# Mutating a nanobody against an Acinetobacter DUF2845 protein

The starting design is a 120-residue nanobody with no settled place on its target, a DUF2845 domain-containing protein from Acinetobacter: the predictions cannot say reliably how it sits.

Target sequence: MKKIIIMTCLYCLSYTGVWAKIPEHAFWNADRTLAVASEKKGKRTNLMLYIHRLSHLREIDISQVEGMNLGKLGLGRREYYDRIETTPIAWVQRNDGKFQVDIQTQVWKNGKRQTVKEYVVFDANGMVYWR

Starting nanobody: QVQLQESGGGLVQAGGSLRLSCAASGRTSSSLIMAWFRQTPGKEREFVAAINWSPGNTLYADSVKGRLTISRGNAKNTVSLQMNVLKPDDTAVYYCAAGNNGYWDDYDYWGQGTQVTVSS

A model of the two together, with the target as the first chain:
Amino acid sequence: MKKIIIMTCLYCLSYTGVWAKIPEHAFWNADRTLAVASEKKGKRTNLMLYIHRLSHLREIDISQVEGMNLGKLGLGRREYYDRIETTPIAWVQRNDGKFQVDIQTQVWKNGKRQTVKEYVVFDANGMVYWR
Amino acid sequence: QVQLQESGGGLVQAGGSLRLSCAASGRTSSSLIMAWFRQTPGKEREFVAAINWSPGNTLYADSVKGRLTISRGNAKNTVSLQMNVLKPDDTAVYYCAAGNNGYWDDYDYWGQGTQVTVSS
Repeated sequence: MKKIIIMTCLYCLSYTGVWAKIPEHAFWNADRTLAVASEKKGKRTNLMLYIHRLSHLREIDISQVEGMNLGKLGLGRREYYDRIETTPIAWVQRNDGKFQVDIQTQVWKNGKRQTVKEYVVFDANGMVYWR
Repeated sequence: QVQLQESGGGLVQAGGSLRLSCAASGRTSSSLIMAWFRQTPGKEREFVAAINWSPGNTLYADSVKGRLTISRGNAKNTVSLQMNVLKPDDTAVYYCAAGNNGYWDDYDYWGQGTQVTVSS
């Protein structure tokens, strides 16, 4: 009679191979290989990059680009806002192997809404590049 | 702790060019950002352009893209605003601003302003 030895791999739980679900409100590129979605990180916005082939999520740190939009409105980072929303609005084709997404920041303050646009350049690892 | 002095304003015909300069003195940091704002009477101050001193990245308001260029000047802690194809709508007092903390939306120091007038 052969005994079956079941070995539990305790290190399997420490691997970083977790498959990610498609983000809610994903904004797809034209061939649906990539998507971005906004995620609140405190009072500010970040982007999540979904890589469909890998089922992976990457953070894209857009804090500087969102700050540039607020700066264009003449608003300080210490000012009170009723609401800030930064969302992707377009994928832009590039010839250098990097990705580009246009973003829009909307700010509600004192009953007024202001809208400004910028773009972010990044790679498949979520690394942000100055354009 | 940082003092700003603008220069180069004046009267110019529409379609013309003008170069503004701003010099920062005092205690500046390696994270220095310098900017231009403008204001017309009865309106809120409007962002024009900014540059971080290191590495020299720039930011522009959409209304001035392609016509106005911010750059680092020859002297330490000096920036220039090259203004081309000027329109009457560019008439304003232009203010230099600076911040030491590396944030594009945080300016603690302001100059006195220099008048730019664009005649039709």

Every structure and outcome here comes from computational prediction of the interface, with nothing measured. A script picks the mutations, and each round is compared with the reference, the best design so far. Residues are numbered sequentially along each chain, without an antibody numbering scheme.

## Round 1: D105S

D105S, in the binder's CDR3, is predicted to be harmful. It trades a negative charge for a small hydroxyl side chain, but neither version docks reliably, so contacts cannot explain the drop.

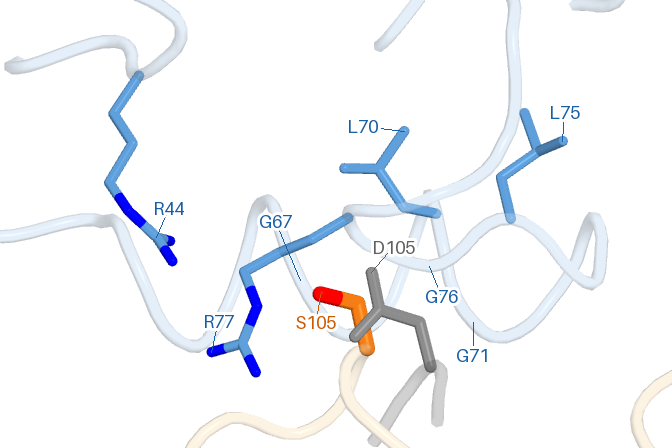
D105S near target Leu70, Gly76 and Arg77, with the old side chain in gray, the new one in orange and target residues in blue. These views use one predicted model apiece and draw its polar contacts as dashes; the text follows the consensus of the predictions, so the two can differ.

## Round 2: L59W

L59W, in CDR2, is expected to hurt. Tryptophan offers far more surface than leucine, yet the nanobody's placement remains uncertain.

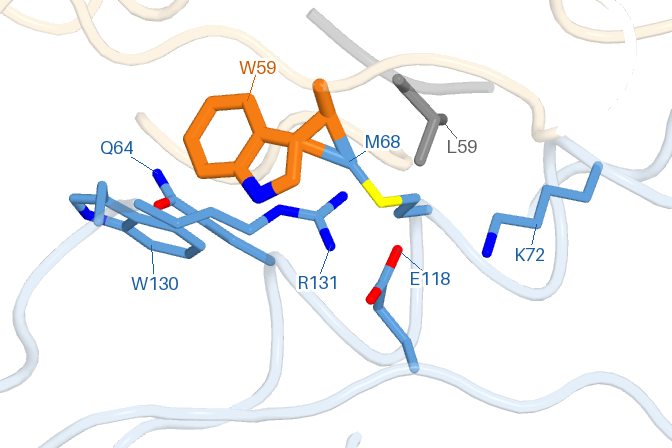
L59W with target Met68, Lys72 and Glu118.

## Round 3: T58V, Y103E and W104V

Together, T58V in CDR2 and Y103E and W104V in CDR3 are predicted to be harmful. They remove a hydroxyl and two aromatic side chains while adding a charge. With no dependable pose before or after, the cause is unclear.

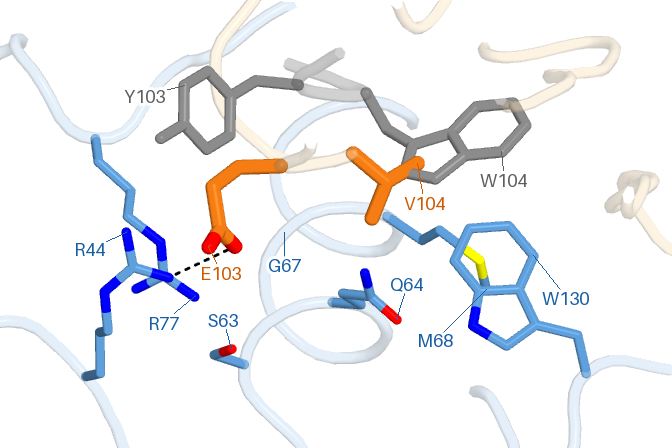
W104V and Y103E with target Gln64, Met68, Arg77 and Trp130.

## Round 4: N57R and L59I

The CDR2 pair N57R and L59I is expected to help, and becomes the reference. A well-defined pose now appears. The binder's Arg57 lies against target Met68, Tyr119 and Trp130, forms a salt bridge with Glu118 and hydrogen-bonds to the Tyr119 backbone. The binder's Ile59 rests on Met68 and Lys72 in a target helix.

Arginine plausibly suits this patch because its long stem can cover hydrophobic groups while its charged tip reaches an acid. The two mutations arrive together, though, so neither can take sole credit.

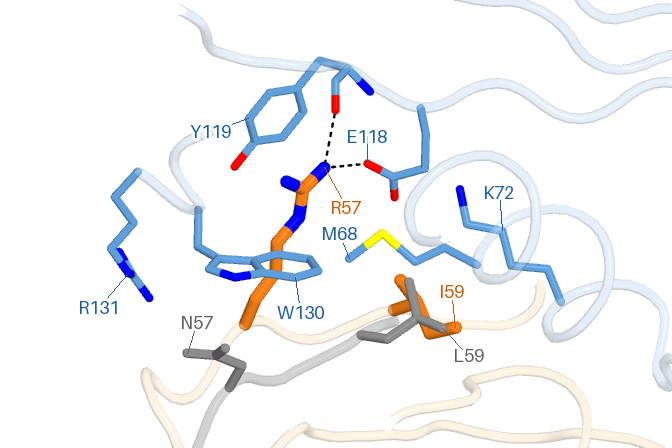
N57R and L59I with target Met68, Lys72, Glu118, Tyr119 and Trp130.

## Round 5: D108H

D108H, in CDR3, is predicted to be harmful. The binder's Asp108 forms a salt bridge with target Arg78, which histidine cannot reproduce. Losing that charge pair may be why the pose becomes uncertain.

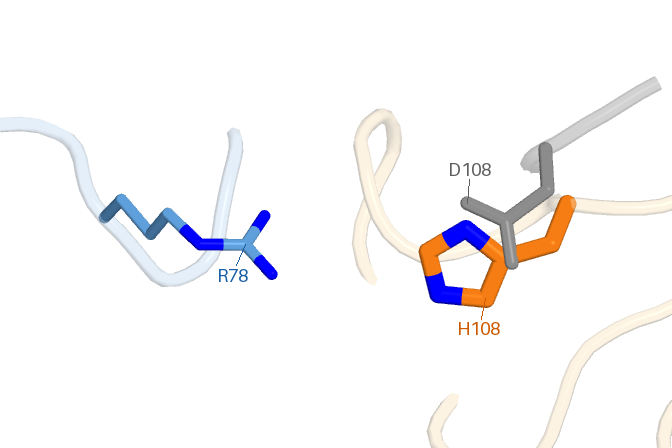
D108H beside target Arg78.

## Round 6: P55F and G56S

Combining P55F and G56S in CDR2 is expected to hurt. In the reference, the binder's Pro55 leans on target Trp130 and its Gly56 grazes Arg131; the variant has no reliable placement. Proline and glycine both have unusual backbone preferences, so replacing them may reshape the loop.

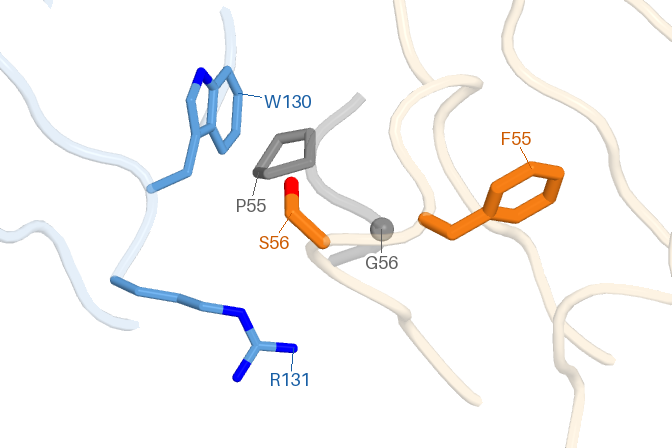
P55F and G56S near target Trp130 and Arg131, with the variant laid onto the earlier design's pose.

## Round 7: N52V, I59L and Y103F

N52V, I59L and Y103F together are predicted to be very harmful. Beforehand, the binder's Asn52 just brushes target Trp130, Ile59 meets Met68 and Lys72, and Tyr103 lies against Arg77. Afterwards, no clear docking survives. Each swap roughly preserves size, so branching or polar groups may matter, but their effects cannot be separated.

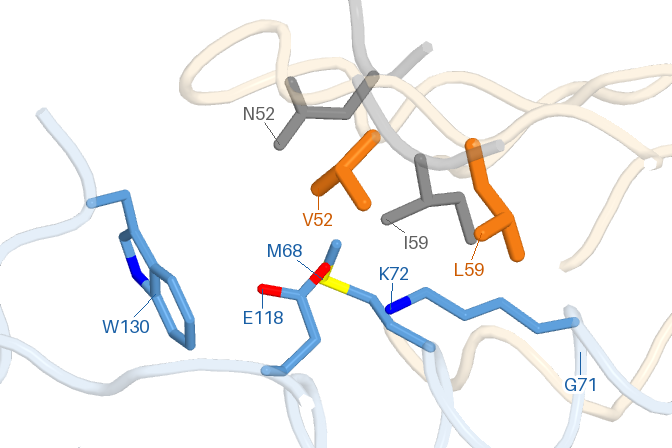
I59L and N52V with target Met68, Lys72 and Trp130.

## Round 8: D106Y

On its own, D106Y in CDR3 is expected to help greatly, and it is carried forward. The binder's Asp106 touches target Arg77 and forms a salt bridge with Arg78. Tyrosine gives up that bridge and lies against both arginines, whose flat charged groups and long stems probably suit an aromatic ring.

CDR2 also gains contacts: Pro55 hydrogen-bonds through its backbone to target Arg131, Arg57 hydrogen-bonds to the backbone of target Trp130, and Ile59 reaches target Gly71. The benefit may therefore include a better fit across the interface.

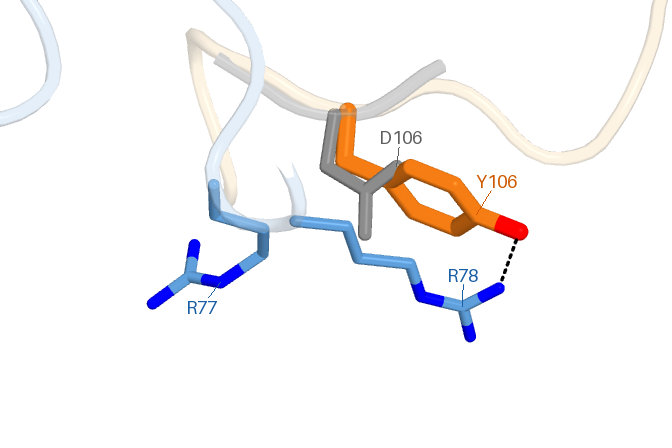
D106Y with target Arg77 and Arg78.

## Round 9: R57I and W104M

A large harmful effect is predicted for R57I with W104M. The binder's Ile57 keeps only the contact with target Trp130, losing arginine's salt bridge, hydrogen bonds and other packing. Its Met104 still meets target Met68 and gains a backbone-to-backbone hydrogen bond with Gly71, but no longer reaches Trp130 as tryptophan does.

The nanobody shifts. Its framework Phe37 finds target Lys72 and Gly74, and its Glu44 pairs with target Lys112, while its Pro55 leaves Trp130 and Arg131. The new contacts apparently cannot replace the old.

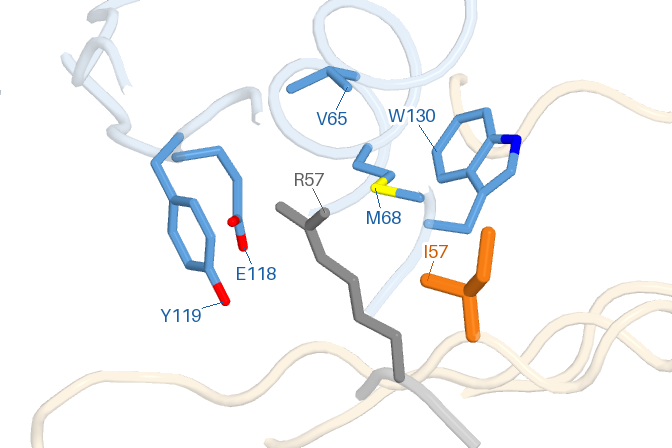
R57I with target Met68, Glu118, Tyr119 and Trp130.

## Round 10: P55G and I59L

P55G and I59L, both in CDR2, are expected to hurt badly. The reference has Pro55 against target Trp130 and Arg131, and Ile59 against target Met68, Gly71 and Lys72. The variant's position is unresolved. Glycine may loosen the loop, and leucine's different branching may fit the helix less well; either could contribute.

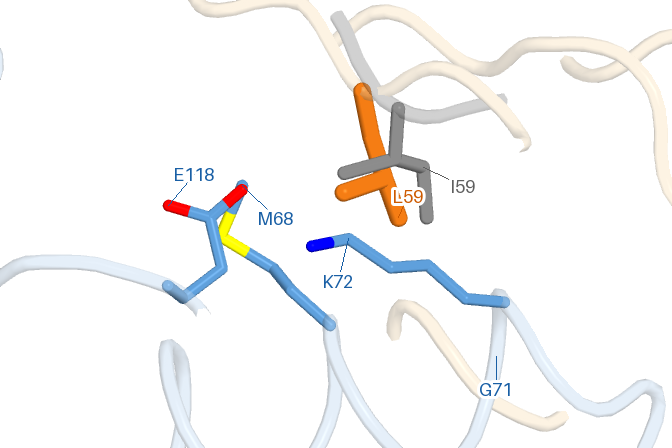
I59L with target Met68, Gly71, Lys72 and Glu118.

## Round 11: R57I, T58R and I59Y

Rewriting three adjacent CDR2 residues with R57I, T58R and I59Y is predicted to be strongly harmful. Ile57 again holds only target Trp130, and position 58 exchanges a glancing touch on target Met68 for one on Arg131. Tyr59 keeps target Met68 and Lys72, hydrogen-bonds to the latter and reaches Glu118, but loses Gly71.

The pose moves, and the binder's Pro55 parts from target Trp130 and Arg131. Tyrosine's additions seem too little to offset the losses around it.

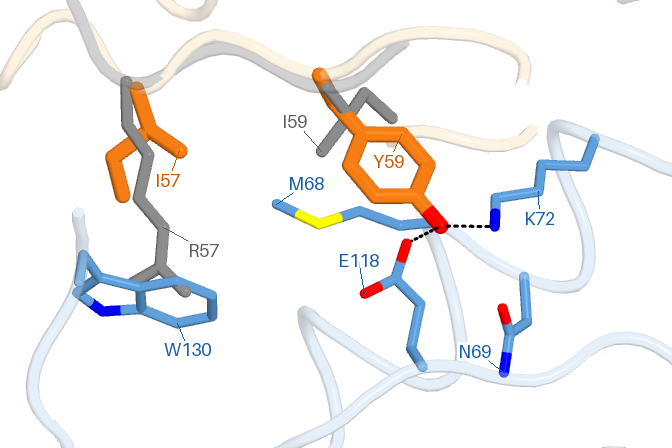
I59Y and R57I with target Met68, Lys72, Glu118 and Trp130, with the old binder laid onto the new pose.

## Round 12: I59F and Y103F

I59F with Y103F is expected to hurt substantially. The binder's Phe59 retains target Met68 and Lys72 but loses Gly71, while position 103 moves from target Arg77 to target Arg44. In the shifted pose, binder Asp105 gains a salt bridge with target Arg78, but CDR2 loses packing with target Arg131 and Tyr119. A ring at 59 may be too bulky, although this pair cannot establish that.

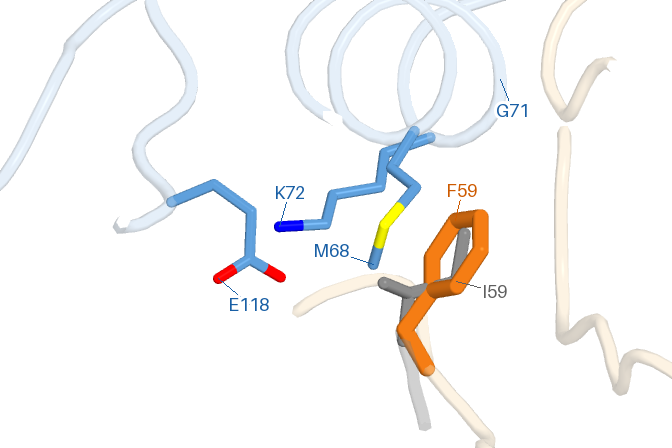
I59F with target Met68, Gly71, Lys72 and Glu118.

## Round 13: T58M, Y103V and D105E

T58M, Y103V and D105E are predicted to be helpful as a set, and all three enter the reference. The binder's Met58 and Val103 make no lasting target contact, giving up a light touch on Met68 and packing with Arg77. Its Glu105 sits against target Gly67 and Leu70, whereas Asp105 meets Leu70, Gly76 and Arg77, holding the last by a salt bridge and a backbone hydrogen bond.

Elsewhere, binder Trp104 gains a hydrogen bond to target Gln64, while Pro55 and Ile59 lose packing with target Arg131 and Gly71, respectively. CDR3 may sit better along the helix, but with so much lost, the contacts do not fully explain the gain.

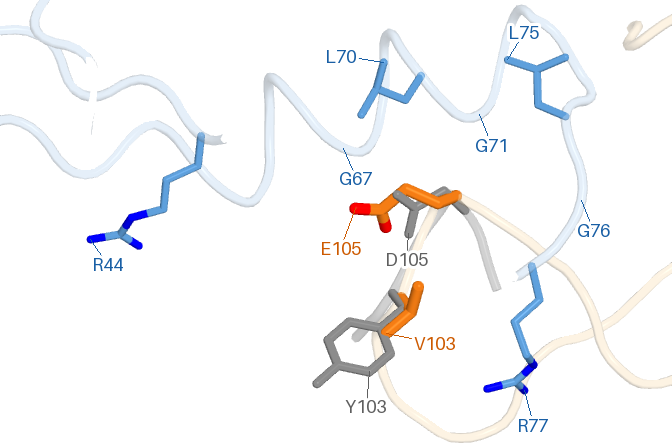
D105E and Y103V with target Gly67, Leu70, Gly76 and Arg77.

## Round 14: R57K and G102E

Pairing R57K with G102E is predicted to be very harmful. The binder's Lys57 still meets target Met68 and Trp130 and hydrogen-bonds to Tyr119 and the Trp130 backbone, but the Glu118 salt bridge disappears. In CDR3, Glu102 turns glycine's faint contact with target Gln64 into a hydrogen bond, and Tyr107 reaches target Gly71. Positive charge alone may be insufficient at 57, though Glu102 could also be costly.

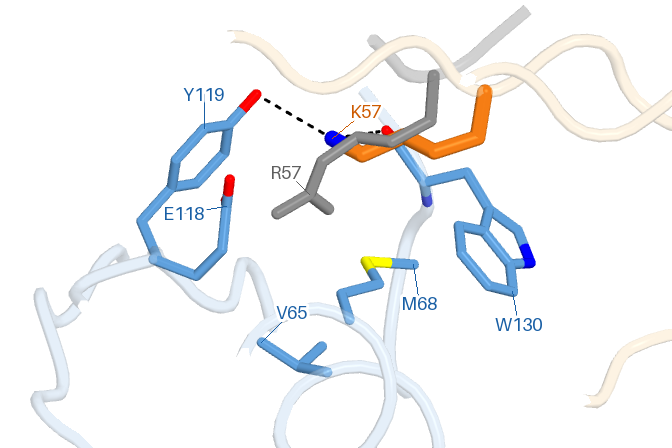
R57K with target Met68, Glu118, Tyr119 and Trp130.

## Round 15: R57N and Y106D

R57N and Y106D, which restore two starting residues, are expected to hurt severely. They remove the binder's Arg57 network and its Tyr106, which in this reference both presses against and hydrogen-bonds to target Arg77. Docking becomes uncertain, consistent with losing an anchor in each loop.

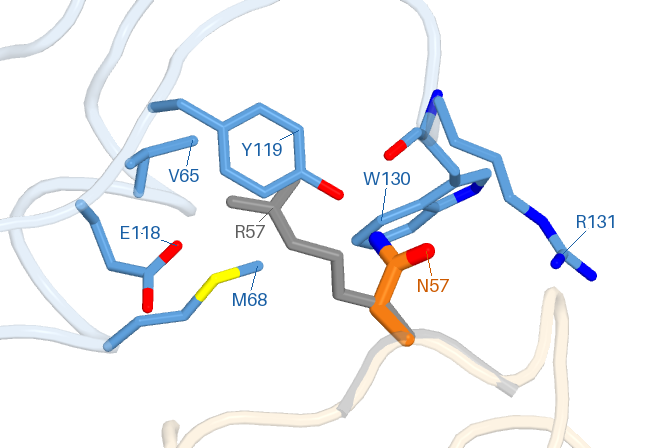
R57N near target Met68, Glu118, Tyr119 and Trp130, with the variant laid onto the earlier design's pose.

## Round 16: R57S

R57S alone is predicted to be harmful. The binder's Ser57 touches and hydrogen-bonds to target Trp130, but no longer reaches Met68, Glu118 or Tyr119. This single mutation isolates position 57 and suggests that arginine's reach and charge matter there.

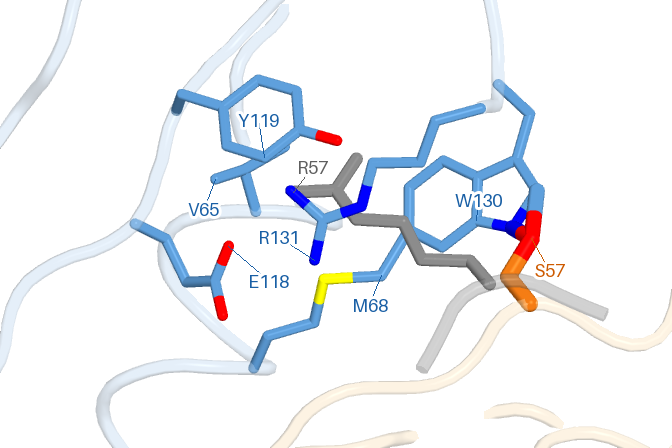
R57S with target Met68, Glu118, Tyr119 and Trp130.

## The final design

The best design comes from round 13 and carries N57R, T58M, L59I, Y103V, D105E and D106Y. It is predicted to be far better than the start, with a confidently modelled interface.

Final nanobody: QVQLQESGGGLVQAGGSLRLSCAASGRTSSSLIMAWFRQTPGKEREFVAAINWSPGRMIYADSVKGRLTISRGNAKNTVSLQMNVLKPDDTAVYYCAAGNNGVWEYYDYWGQGTQVTVSS

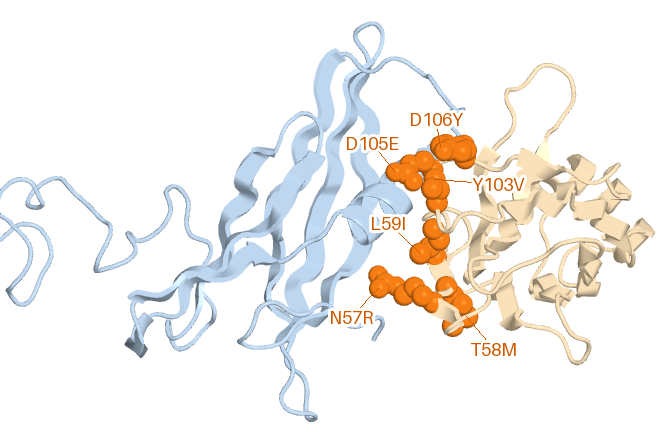
The whole final complex, with the target in pale blue, the binder in pale orange and side chains that differ from the start as orange spheres.

## What this target wants

The predictions favor a binder that straddles the target's helical surface around Met68, with CDR2 reaching Glu118, Tyr119 and Trp130, and CDR3 reaching Arg77.

In CDR2, they favor arginine at 57, combining packing, a salt bridge and backbone hydrogen bonds. Beside it, rigid Pro55 rests on target Trp130, and branched, hydrophobic Ile59 meets target Met68, Lys72 and Glu118. The binder's framework Phe47 also covers Lys72.

In CDR3, they favor tyrosine over aspartate at 106, against target Arg77, and an acid at 108, which pairs with that same arginine in the final model. Binder Trp104 supplies a broad ring against target Gly67 and Met68 and a hydrogen bond to Gln64, while Glu105 lies along target Gly67 and Leu70. Binder positions 58 and 103 need no steady target contact.

The clearest things to avoid are serine at 57 and histidine at 108, each predicted to hurt alone. Other replacements for Arg57, changes to Pro55 or Trp104, and leucine or aromatic rings at 59 are also disfavored, though that evidence comes mostly from combined mutations.